The target is a bacterial DUF1285 domain-containing protein, and the sequence used here may be just one domain of it. The site combines hydrophobic side chains from helix and strands with loops carrying serines and acidic residues.

Target sequence: MARAGFTAISSGKIRFGKDGRWYSDDEPIPNRAICRLFSRALKVQPNGRGRLELGEDKADVTIEDTPWVVVAVEGDPARGFTVVLNDETREPLDPASLRVGAENVLYCRVKGGHEARFLRPAYYDLLRHAEPDEGGRVVLPVGGRRVPLGERPA

The starting binder was a 125-residue nanobody (VHH): QVQLVESGGGLVQPGGSLRLSCAASGFIFIIYTMNWVRQPPGKGLEWVSDISPIGGTTTYADSVEGRFTIIRDNDKKMVYLQMTSLKTEDTAVYYCARGSMGSGYAPSIDELDYEGQGTQVTVSS

Backbone model:
């Protein structure tokens, strides 16, 4: 029921973007502490959809690509790498989990088995340790492995 | 279902106090600025107060500053307006309204969302 001078209330449809930002009704949520809380509280259901339960607040979450993103990578090939996630948590990079997907996007596994999309700064953090391979491709020498990182960016 | 339900209004003498409550449901509460607005008899809507997402910052209309306090309880999804030193000009229907997710903007009253019936406050000697 709308009243004079007021706009009808929207439900605030929640989405986690492939850019690593949270959205309500396609508007970015600007508060960084809230976004960190959302990503730390996010539950990924068996069907791949997300769920938030924050006390009595409950919402379904549309996940555009992956439920977390890698924002930075620390370390080096000799010591191994650490991924920094959008919720500011850190995990050792499992090199065996690295996968190059469509559009030369790099993924790894975090949070006990969920994929995380590398944002471009994190991809370049790894790329500086990469070696040339055939056909304009690059590989990361890490842990005695030569892990594909896709095609060298232009 | 998205709802904002106001309560706690009543008849009070000048100089008296009241505490208004607003129960919110159907949306993620902590991400929004929450507001109180009021409609005096025969007049348009007037902004009263807001409280930032999570609750770190409050602002007030000049006419109520020092007398009214806005509070939010994020666990219970409640907004309160503690009113003291009430005056006859505070007589109005009071509405709880959802604002923007941002900080640093003072949106116009036309950009606020609400669905409640409001709660009547009458200050009369």
């Amino acid at each position: 029921m709308a009243r004079a001078g007021f706009t009808a209330i929207s439900s605030g449809k929640i989405r986690f973007g492939k850019d690593g930002r949270w959205y309500s009704d396609d508007e970015p949520i600007p508060n960084r502490a809230i976004c960190r809380l959302f990503s730390r509280a996010l539950k990924v259901q068996p069907n791949g959809r997300g769920r938030l339960e924050l006390g009595e607040d409950k919402a379904d979450v549309t996940i555009e690509d992956t439920p977390w993103v890698v924002v930075a990578v620390e370390g080096d090939p000799a010591r191994g790498f650490t991924v920094v996630l959008n919720d500011e948590t850190r995990e050792p990079l499992d090199p065996a989990s690295l996968r190059v997907g469509a559009e030369n996007v790099l993924y790894c596994r975090v949070k006990g088995g969920h994929e995380a999309r590398f944002l471009r700064p994190a991809y370049y953090d790894l790329l500086r340790h990469a070696e040339p391979d055939e056909g304009g491709r690059v590989v990361l020498p890490v842990g005695g492995r030569r892990v594909p990182l896709g095609e060298r960016p232009a | 279902q998205v709802q904002l339900v106001e309560s706690g209004g009543g008849l009070v003498q000048p100089g008296g106090s009241l505490r208004l409550s607003c129960a919110a449901s159907g949306f993620i509460f902590i991400i929004y600025t929450m507001n109180w607005v009021r409609q005096p008899p025969g007049k348009g809507l007037e902004w009263v107060s807001d409280i930032s997402p999570i609750g770190g910052t409050t602002t007030y209309a000049d006419s109520v500053e020092g007398r009214f306090t806005i509070i939010r309880d994020n666990d219970k999804k409640m907004v309160y307006l503690q009113m003291t030193s009430l005056k006859t000009e505070d007589t109005a229907v009071y509405y709880c309204a959802r604002g923007s997710m941002g900080s640093g903007y003072a949106p116009s009253i036309d950009e606020l969302d609400y669905e409640g019936q409001g709660t009547q406050v009458t200050v009369s000697s």

Numbering is sequential along each chain, without an antibody scheme. Every structure described here, and every gain, loss or neutral result, was computed rather than measured.

The first design combined G26L, R98Q and M101H. In the starting nanobody, Gly26 grazed target Ser11, Arg98 hydrogen-bonded to the backbone and side chain of target Ser10, and Met101 lay against target Ser24, Glu27 and Ile29. Predicted binding was reduced, and the complex could not be modelled reliably. Losing arginine's reach or methionine's flexible packing could have mattered, but the effects could not be separated.

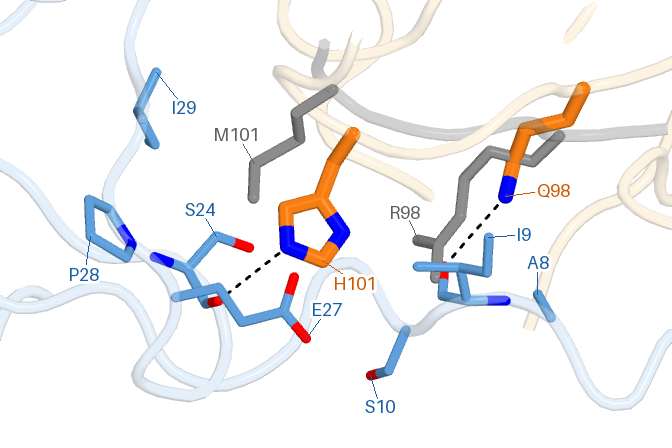
M101H and R98Q near target Ser10, Ser24, Glu27 and Ile29, with old side chains in gray, new ones in orange and target residues in blue. Throughout, dashed lines are the polar contacts of just the one model drawn; some don't hold up in repeat predictions, and the text doesn't count them.

Next came I28P, F29Y and R98S, again on the starting sequence. Ile28 sat among target Ile14, Phe38, Asp57 and Ala59, the backbone of Phe29 hydrogen-bonded to target Asp57, and Arg98 held target Ser10. Predicted affinity decreased sharply, with no dependable placement of the binder. Proline may have distorted the loop while removing hydrophobic contact, though either other replacement could share the blame.

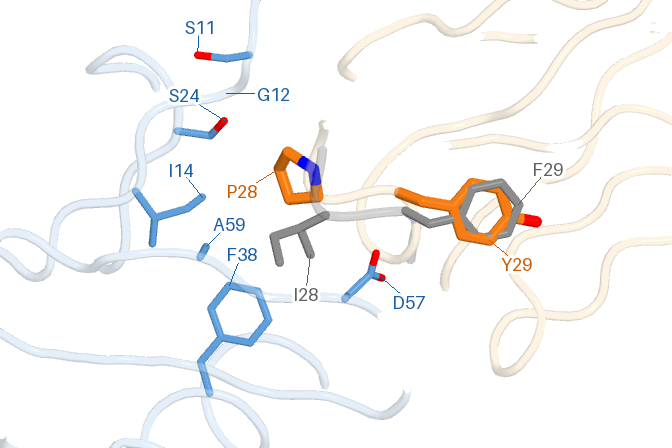
I28P and F29Y laid onto the earlier pose, near target Ile14, Phe38 and Asp57.

F27L and I31L changed a residue that only brushed target Ser11 and Asp57 (Phe27) and one that rested on target Ile34 and Phe38 (Ile31). Predicted binding was essentially unchanged, so the starting design remained the current lead. Leu27 stayed peripheral, while Leu31 kept target Phe38 and traded Ile34 for Ile29. Elsewhere, binder Glu115 gained a hydrogen bond to the target Ile9 backbone, and binder Lys77 lost its packing against target Glu56. It looked like an even exchange.

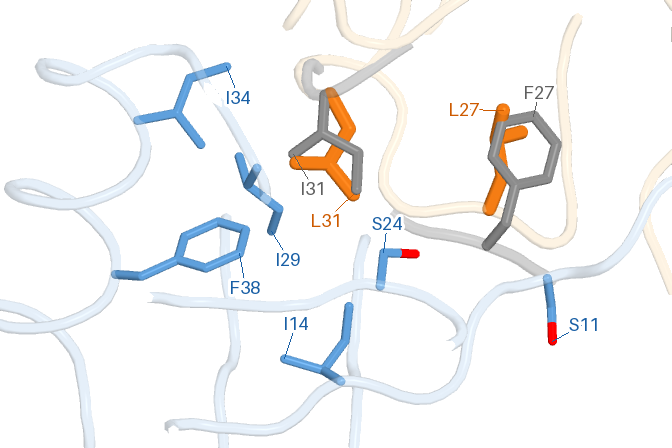
I31L and F27L with target Ser11, Ile29, Ile34 and Phe38.

I54G removed a side chain that leaned on Ile34 in a target helix. This design was a far poorer predicted binder and gave no trustworthy complex. In this background, at least, the isoleucine pairing may have helped seat the nanobody, or glycine may have loosened its loop.

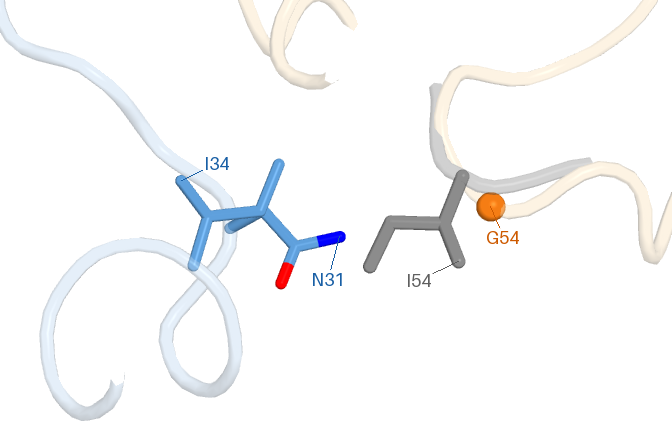
I54G laid onto the earlier pose, beside target Asn31 and Ile34.

R98H changed only the arginine that hydrogen-bonded to target Ser10. Predicted binding was weaker, and the binder's position became uncertain. Histidine is shorter and mostly neutral, so it probably could not reproduce the bonds that the starting pose used.

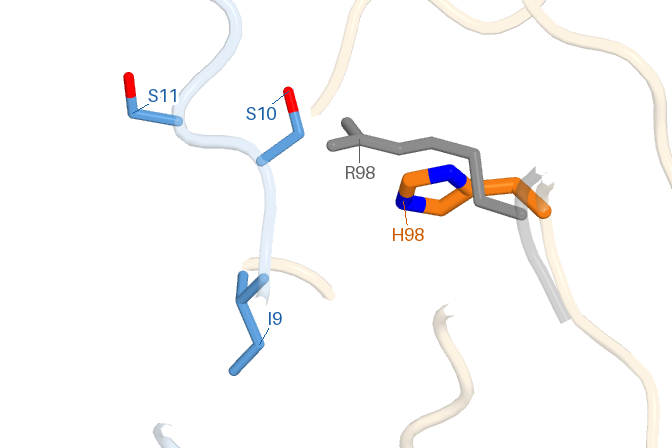
R98H beside target Ile9, Ser10 and Ser11.

F29L altered a residue whose contact was a backbone hydrogen bond to target Asp57. Predicted affinity increased, and this design became the current lead. Leu29 kept the bond, and the backbone of neighboring Ile30 now bonded to the same aspartate. The smaller side chain may have let the loop present its backbone more favorably to the carboxylate.

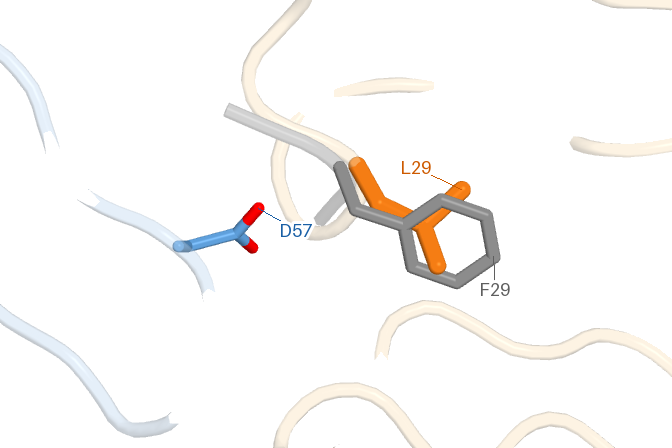
F29L with target Asp57.

L29R then replaced that leucine, whose backbone engaged target Asp57, with a positively charged residue. By the model, the result was much less likely to bind, and no reliable pose emerged. An arginine near an aspartate can look attractive, but the existing bond came from the main chain. The side chain's job was probably to support the loop, which a hydrophobic residue may do better.

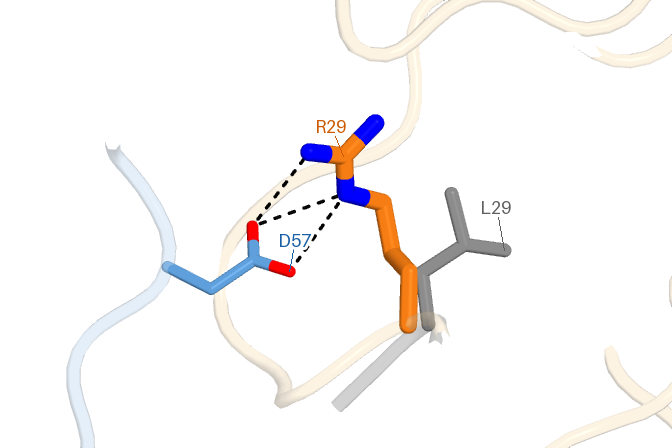
L29R with target Asp57.

I28F and G102D were made together on the F29L lead. Ile28 contacted target Ile14, Phe38, Asp57, Lys58 and Ala59, whereas Gly102 only skimmed target Pro30. Predicted binding was improved, and both replacements were carried forward. Phe28 reached target Leu52 and Leu54 while keeping most of the old contacts, and Asp102 had no persistent partner. The gain came despite the loss of backbone hydrogen bonds from binder Ile30 to target Asp57 and from binder Gly116 to target Arg3. Fuller occupation of the hydrophobic pocket is a plausible reason, although I28F was never tested alone.

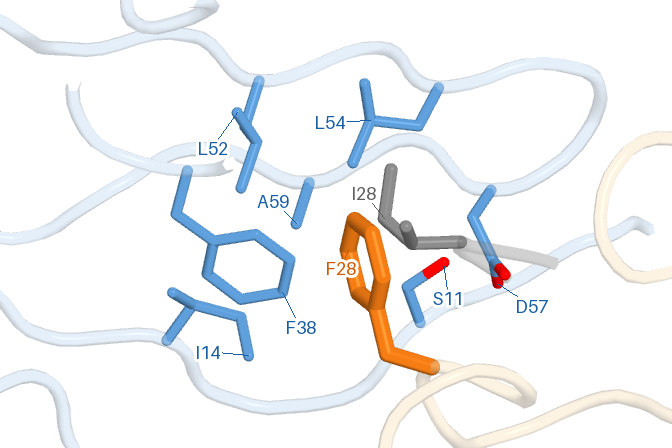
I28F among target Ile14, Phe38, Leu52, Leu54 and Ala59.

F27Y added a hydroxyl to a ring in glancing contact with target Ser10, Ser11, Gly12 and Asp57. Predicted affinity decreased. Tyr27 retained only faint contact with Ser11 and Asp57, a small difference that did not clearly explain the loss.

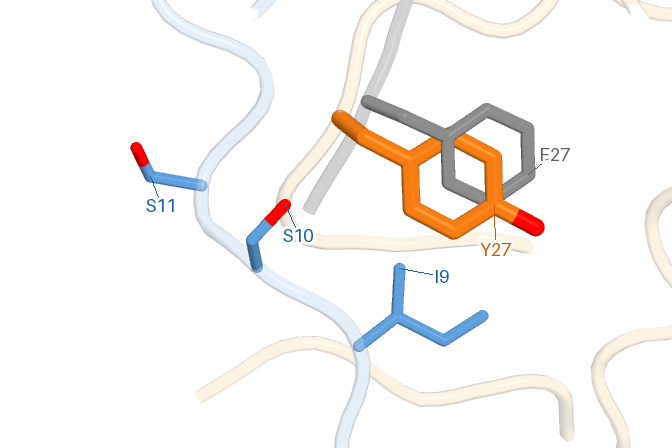
F27Y near target Ile9, Ser10 and Ser11, with the old binder laid onto the new pose.

F27R put a charged side chain in place of the same lightly engaged phenylalanine. It made a poorer predicted binder than the current lead. Arg27 hydrogen-bonded to the backbones of target Gly12 and Lys58, but the pose shifted. The backbone bond to target Asp57 moved from binder Leu29 to Phe28, and target Glu56 lost its backbone bond with binder Asp75 and its packing with binder Lys77. The new bonds apparently did not repay that disruption.

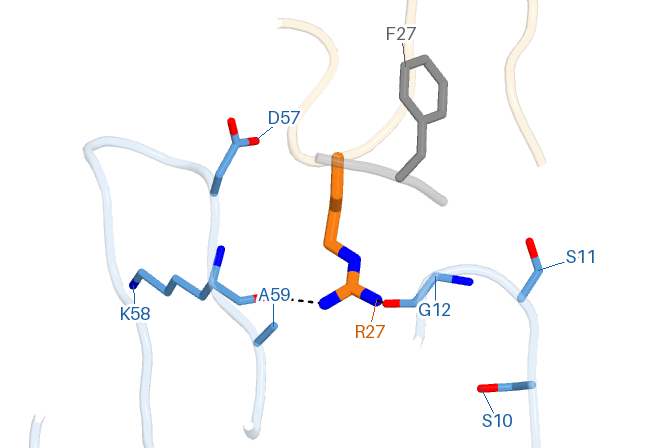
F27R with target Gly12, Asp57 and Lys58.

The next design carried I31L, I54G and G55E. In the current lead, Ile31 nestled against target Ile29, Ile34 and Phe38, Ile54 also met target Ile34, and Gly55 had no lasting contact. Predicted binding was much stronger, and all three replacements were kept. The pose shifted, with Leu31 holding the same partners, Gly54 hardly reaching target Ile34, and binder Ile30 now packing against that residue. Binder Lys77 gained a hydrogen bond to target Ser11, binder Tyr32 lost its bond to target Ser24, and Glu55 found no steady partner.

I54G alone had been very damaging in the starting design, so context evidently mattered. Perhaps Ile30 could now take over the role of Ile54, but no single replacement can be credited.

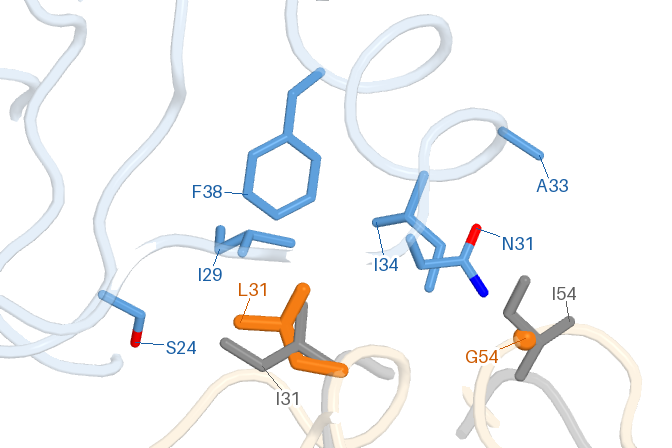
I31L and I54G with target Ile29, Asn31, Ile34 and Phe38.

L31V shortened the leucine that spanned target Ile29, Ile34 and Phe38. Predicted affinity stayed about level, and the current lead was retained. Val31 lost target Ile34 but kept the other partners, and the bond from binder Tyr32 to target Ser24 returned, possibly compensating.

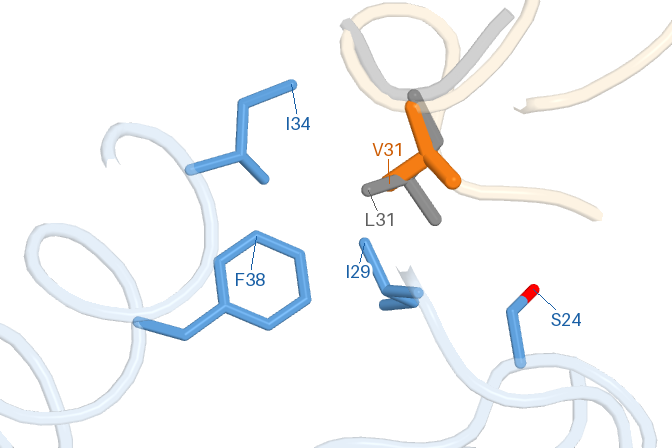
L31V with target Ser24, Ile29, Ile34 and Phe38.

L29K, L31F and P53L were then combined. Leu29 supplied the backbone bond to target Asp57, Leu31 covered the target's Ile29, Ile34 and Phe38 patch, and Pro53 lightly met target Asn31 and Ile34. Predicted binding was greatly reduced, leaving no credible complex to inspect. Lys29 echoed the unfavorable Arg29, and Phe31 may have been too bulky, but losing the proline could also have contributed.

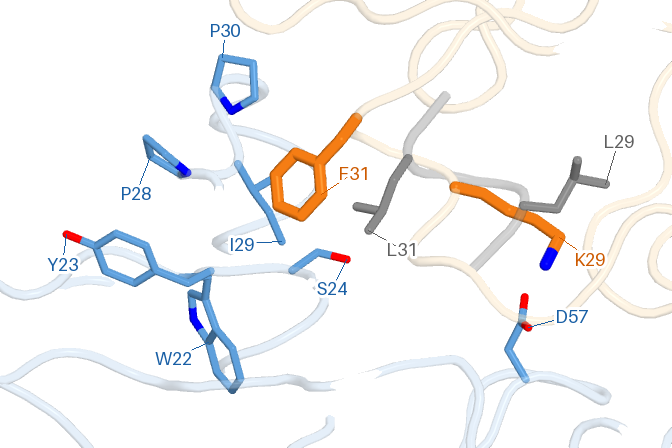
L31F and L29K laid onto the earlier pose, near target Ser24, Ile29 and Asp57.

G26L and M101Y enlarged two binder residues. Gly26 lay at the edge of target Ser10, Ser11 and Gly12, and Met101 stretched across target Ser24, Glu27, Ile29 and Pro30. There was a large decrease in predicted affinity. Tyr101 packed against target Glu27 and hydrogen-bonded to its side chain and backbone, but gave up methionine's other partners. In the shifted pose, binder Gln3 and Leu4 engaged target Ile9, while binder Phe28 lost target Ser11 and Ile14. Either bulky replacement might have levered Phe28 partly out of its pocket.

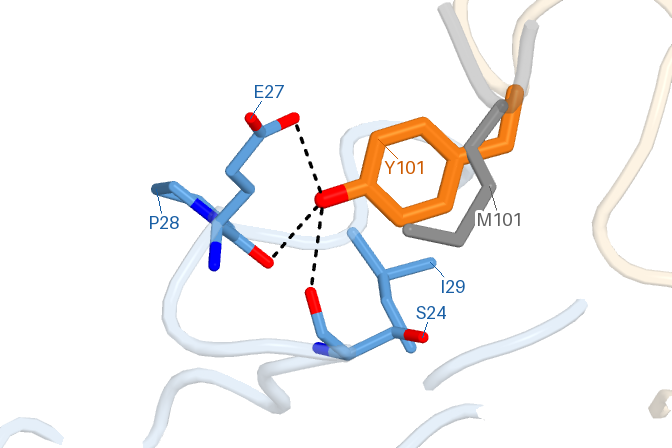
M101Y near target Ser24, Glu27 and Ile29, with the old binder laid onto the new pose.

L31G deleted the side chain resting on target Ile29, Ile34 and Phe38. The design was far less likely to bind, by the model, and could not be placed with confidence. Since isoleucine, leucine and valine were all tolerated here, the patch probably needed aliphatic cover, and glycine may also have made the loop too flexible.

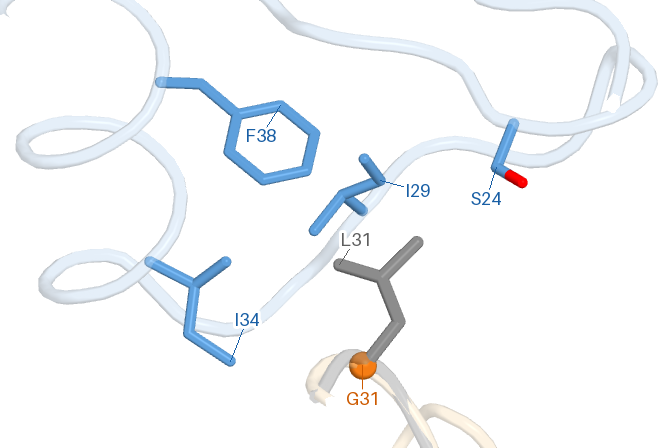
L31G laid onto the earlier pose, with target Ile29, Ile34 and Phe38.

G104R introduced a long, charged side chain where glycine had no consistent target contact. Predicted binding was effectively unchanged, and the replacement was not kept. Arg104 found no stable partner either, consistent with a position outside the interface.

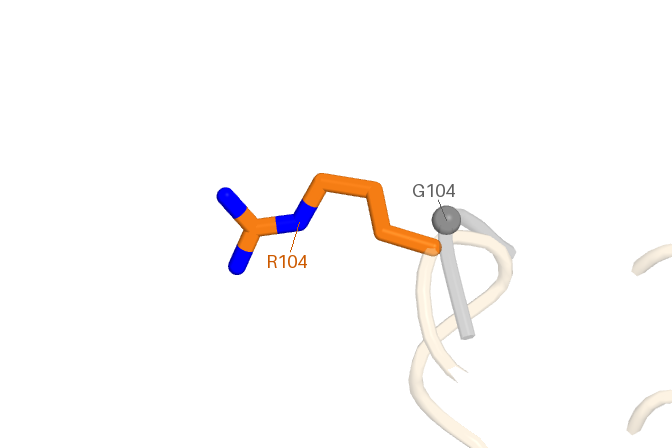
G104R, with no target residue close enough to be drawn.

E111G replaced a glutamate that also lacked a steady target contact. Predicted binding was weaker. Gly111 made no lasting contact itself, yet binder Phe28 lost target Leu54 and binder Lys77 lost its hydrogen bond to target Ser11. The effect was presumably indirect, perhaps through the shape of the nanobody's long third binding loop.

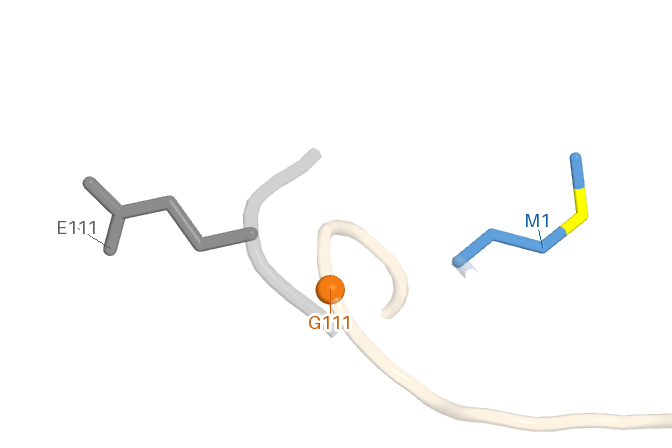
E111G with target Met1.

The best design overall was the one produced by I31L, I54G and G55E, which also carried the earlier F29L, I28F and G102D. It was a far better predicted binder than the start, with a confidently modelled interface.

Final sequence: QVQLVESGGGLVQPGGSLRLSCAASGFFLILYTMNWVRQPPGKGLEWVSDISPGEGTTTYADSVEGRFTIIRDNDKKMVYLQMTSLKTEDTAVYYCARGSMDSGYAPSIDELDYEGQGTQVTVSS

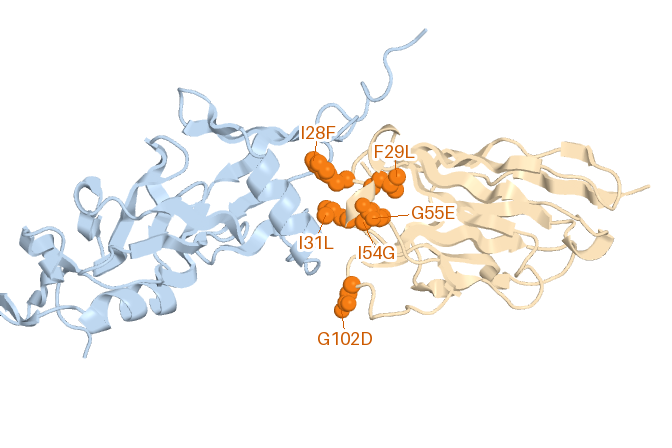
The whole final complex, with the target in pale blue, the binder in pale orange and the side chains that differ from the start as orange spheres.

For this target, the predictions favor an interface built around binder positions 28 to 31. They point to phenylalanine at 28, in the pocket lined by target Ile14, Phe38, Leu52, Leu54 and Ala59, and to leucine at 29, with its backbone bonded to target Asp57. Isoleucine at 30 and a branched aliphatic residue at 31 cover the target's Ile29, Ile34 and Phe38 patch. Around that core, binder Asp75 pairs backbones with target Glu56, binder Lys77 forms a salt bridge with target Asp57 and a hydrogen bond with target Ser11, and the flexible binder Met101 spans target Ser24, Glu27, Ile29 and Pro30.

The predictions disfavor positive charge at binder position 29, tyrosine or arginine at 27, glycine at 31 or 111, and added bulk at 26 and 101 together. They support keeping Arg98, although it was only tested in the starting background, and they favor Gly54 only in the company of the other retained replacements. In general, they reward preserving the hydrophobic core and its backbone bonds over adding hydrogen bonds at the rim that displace them.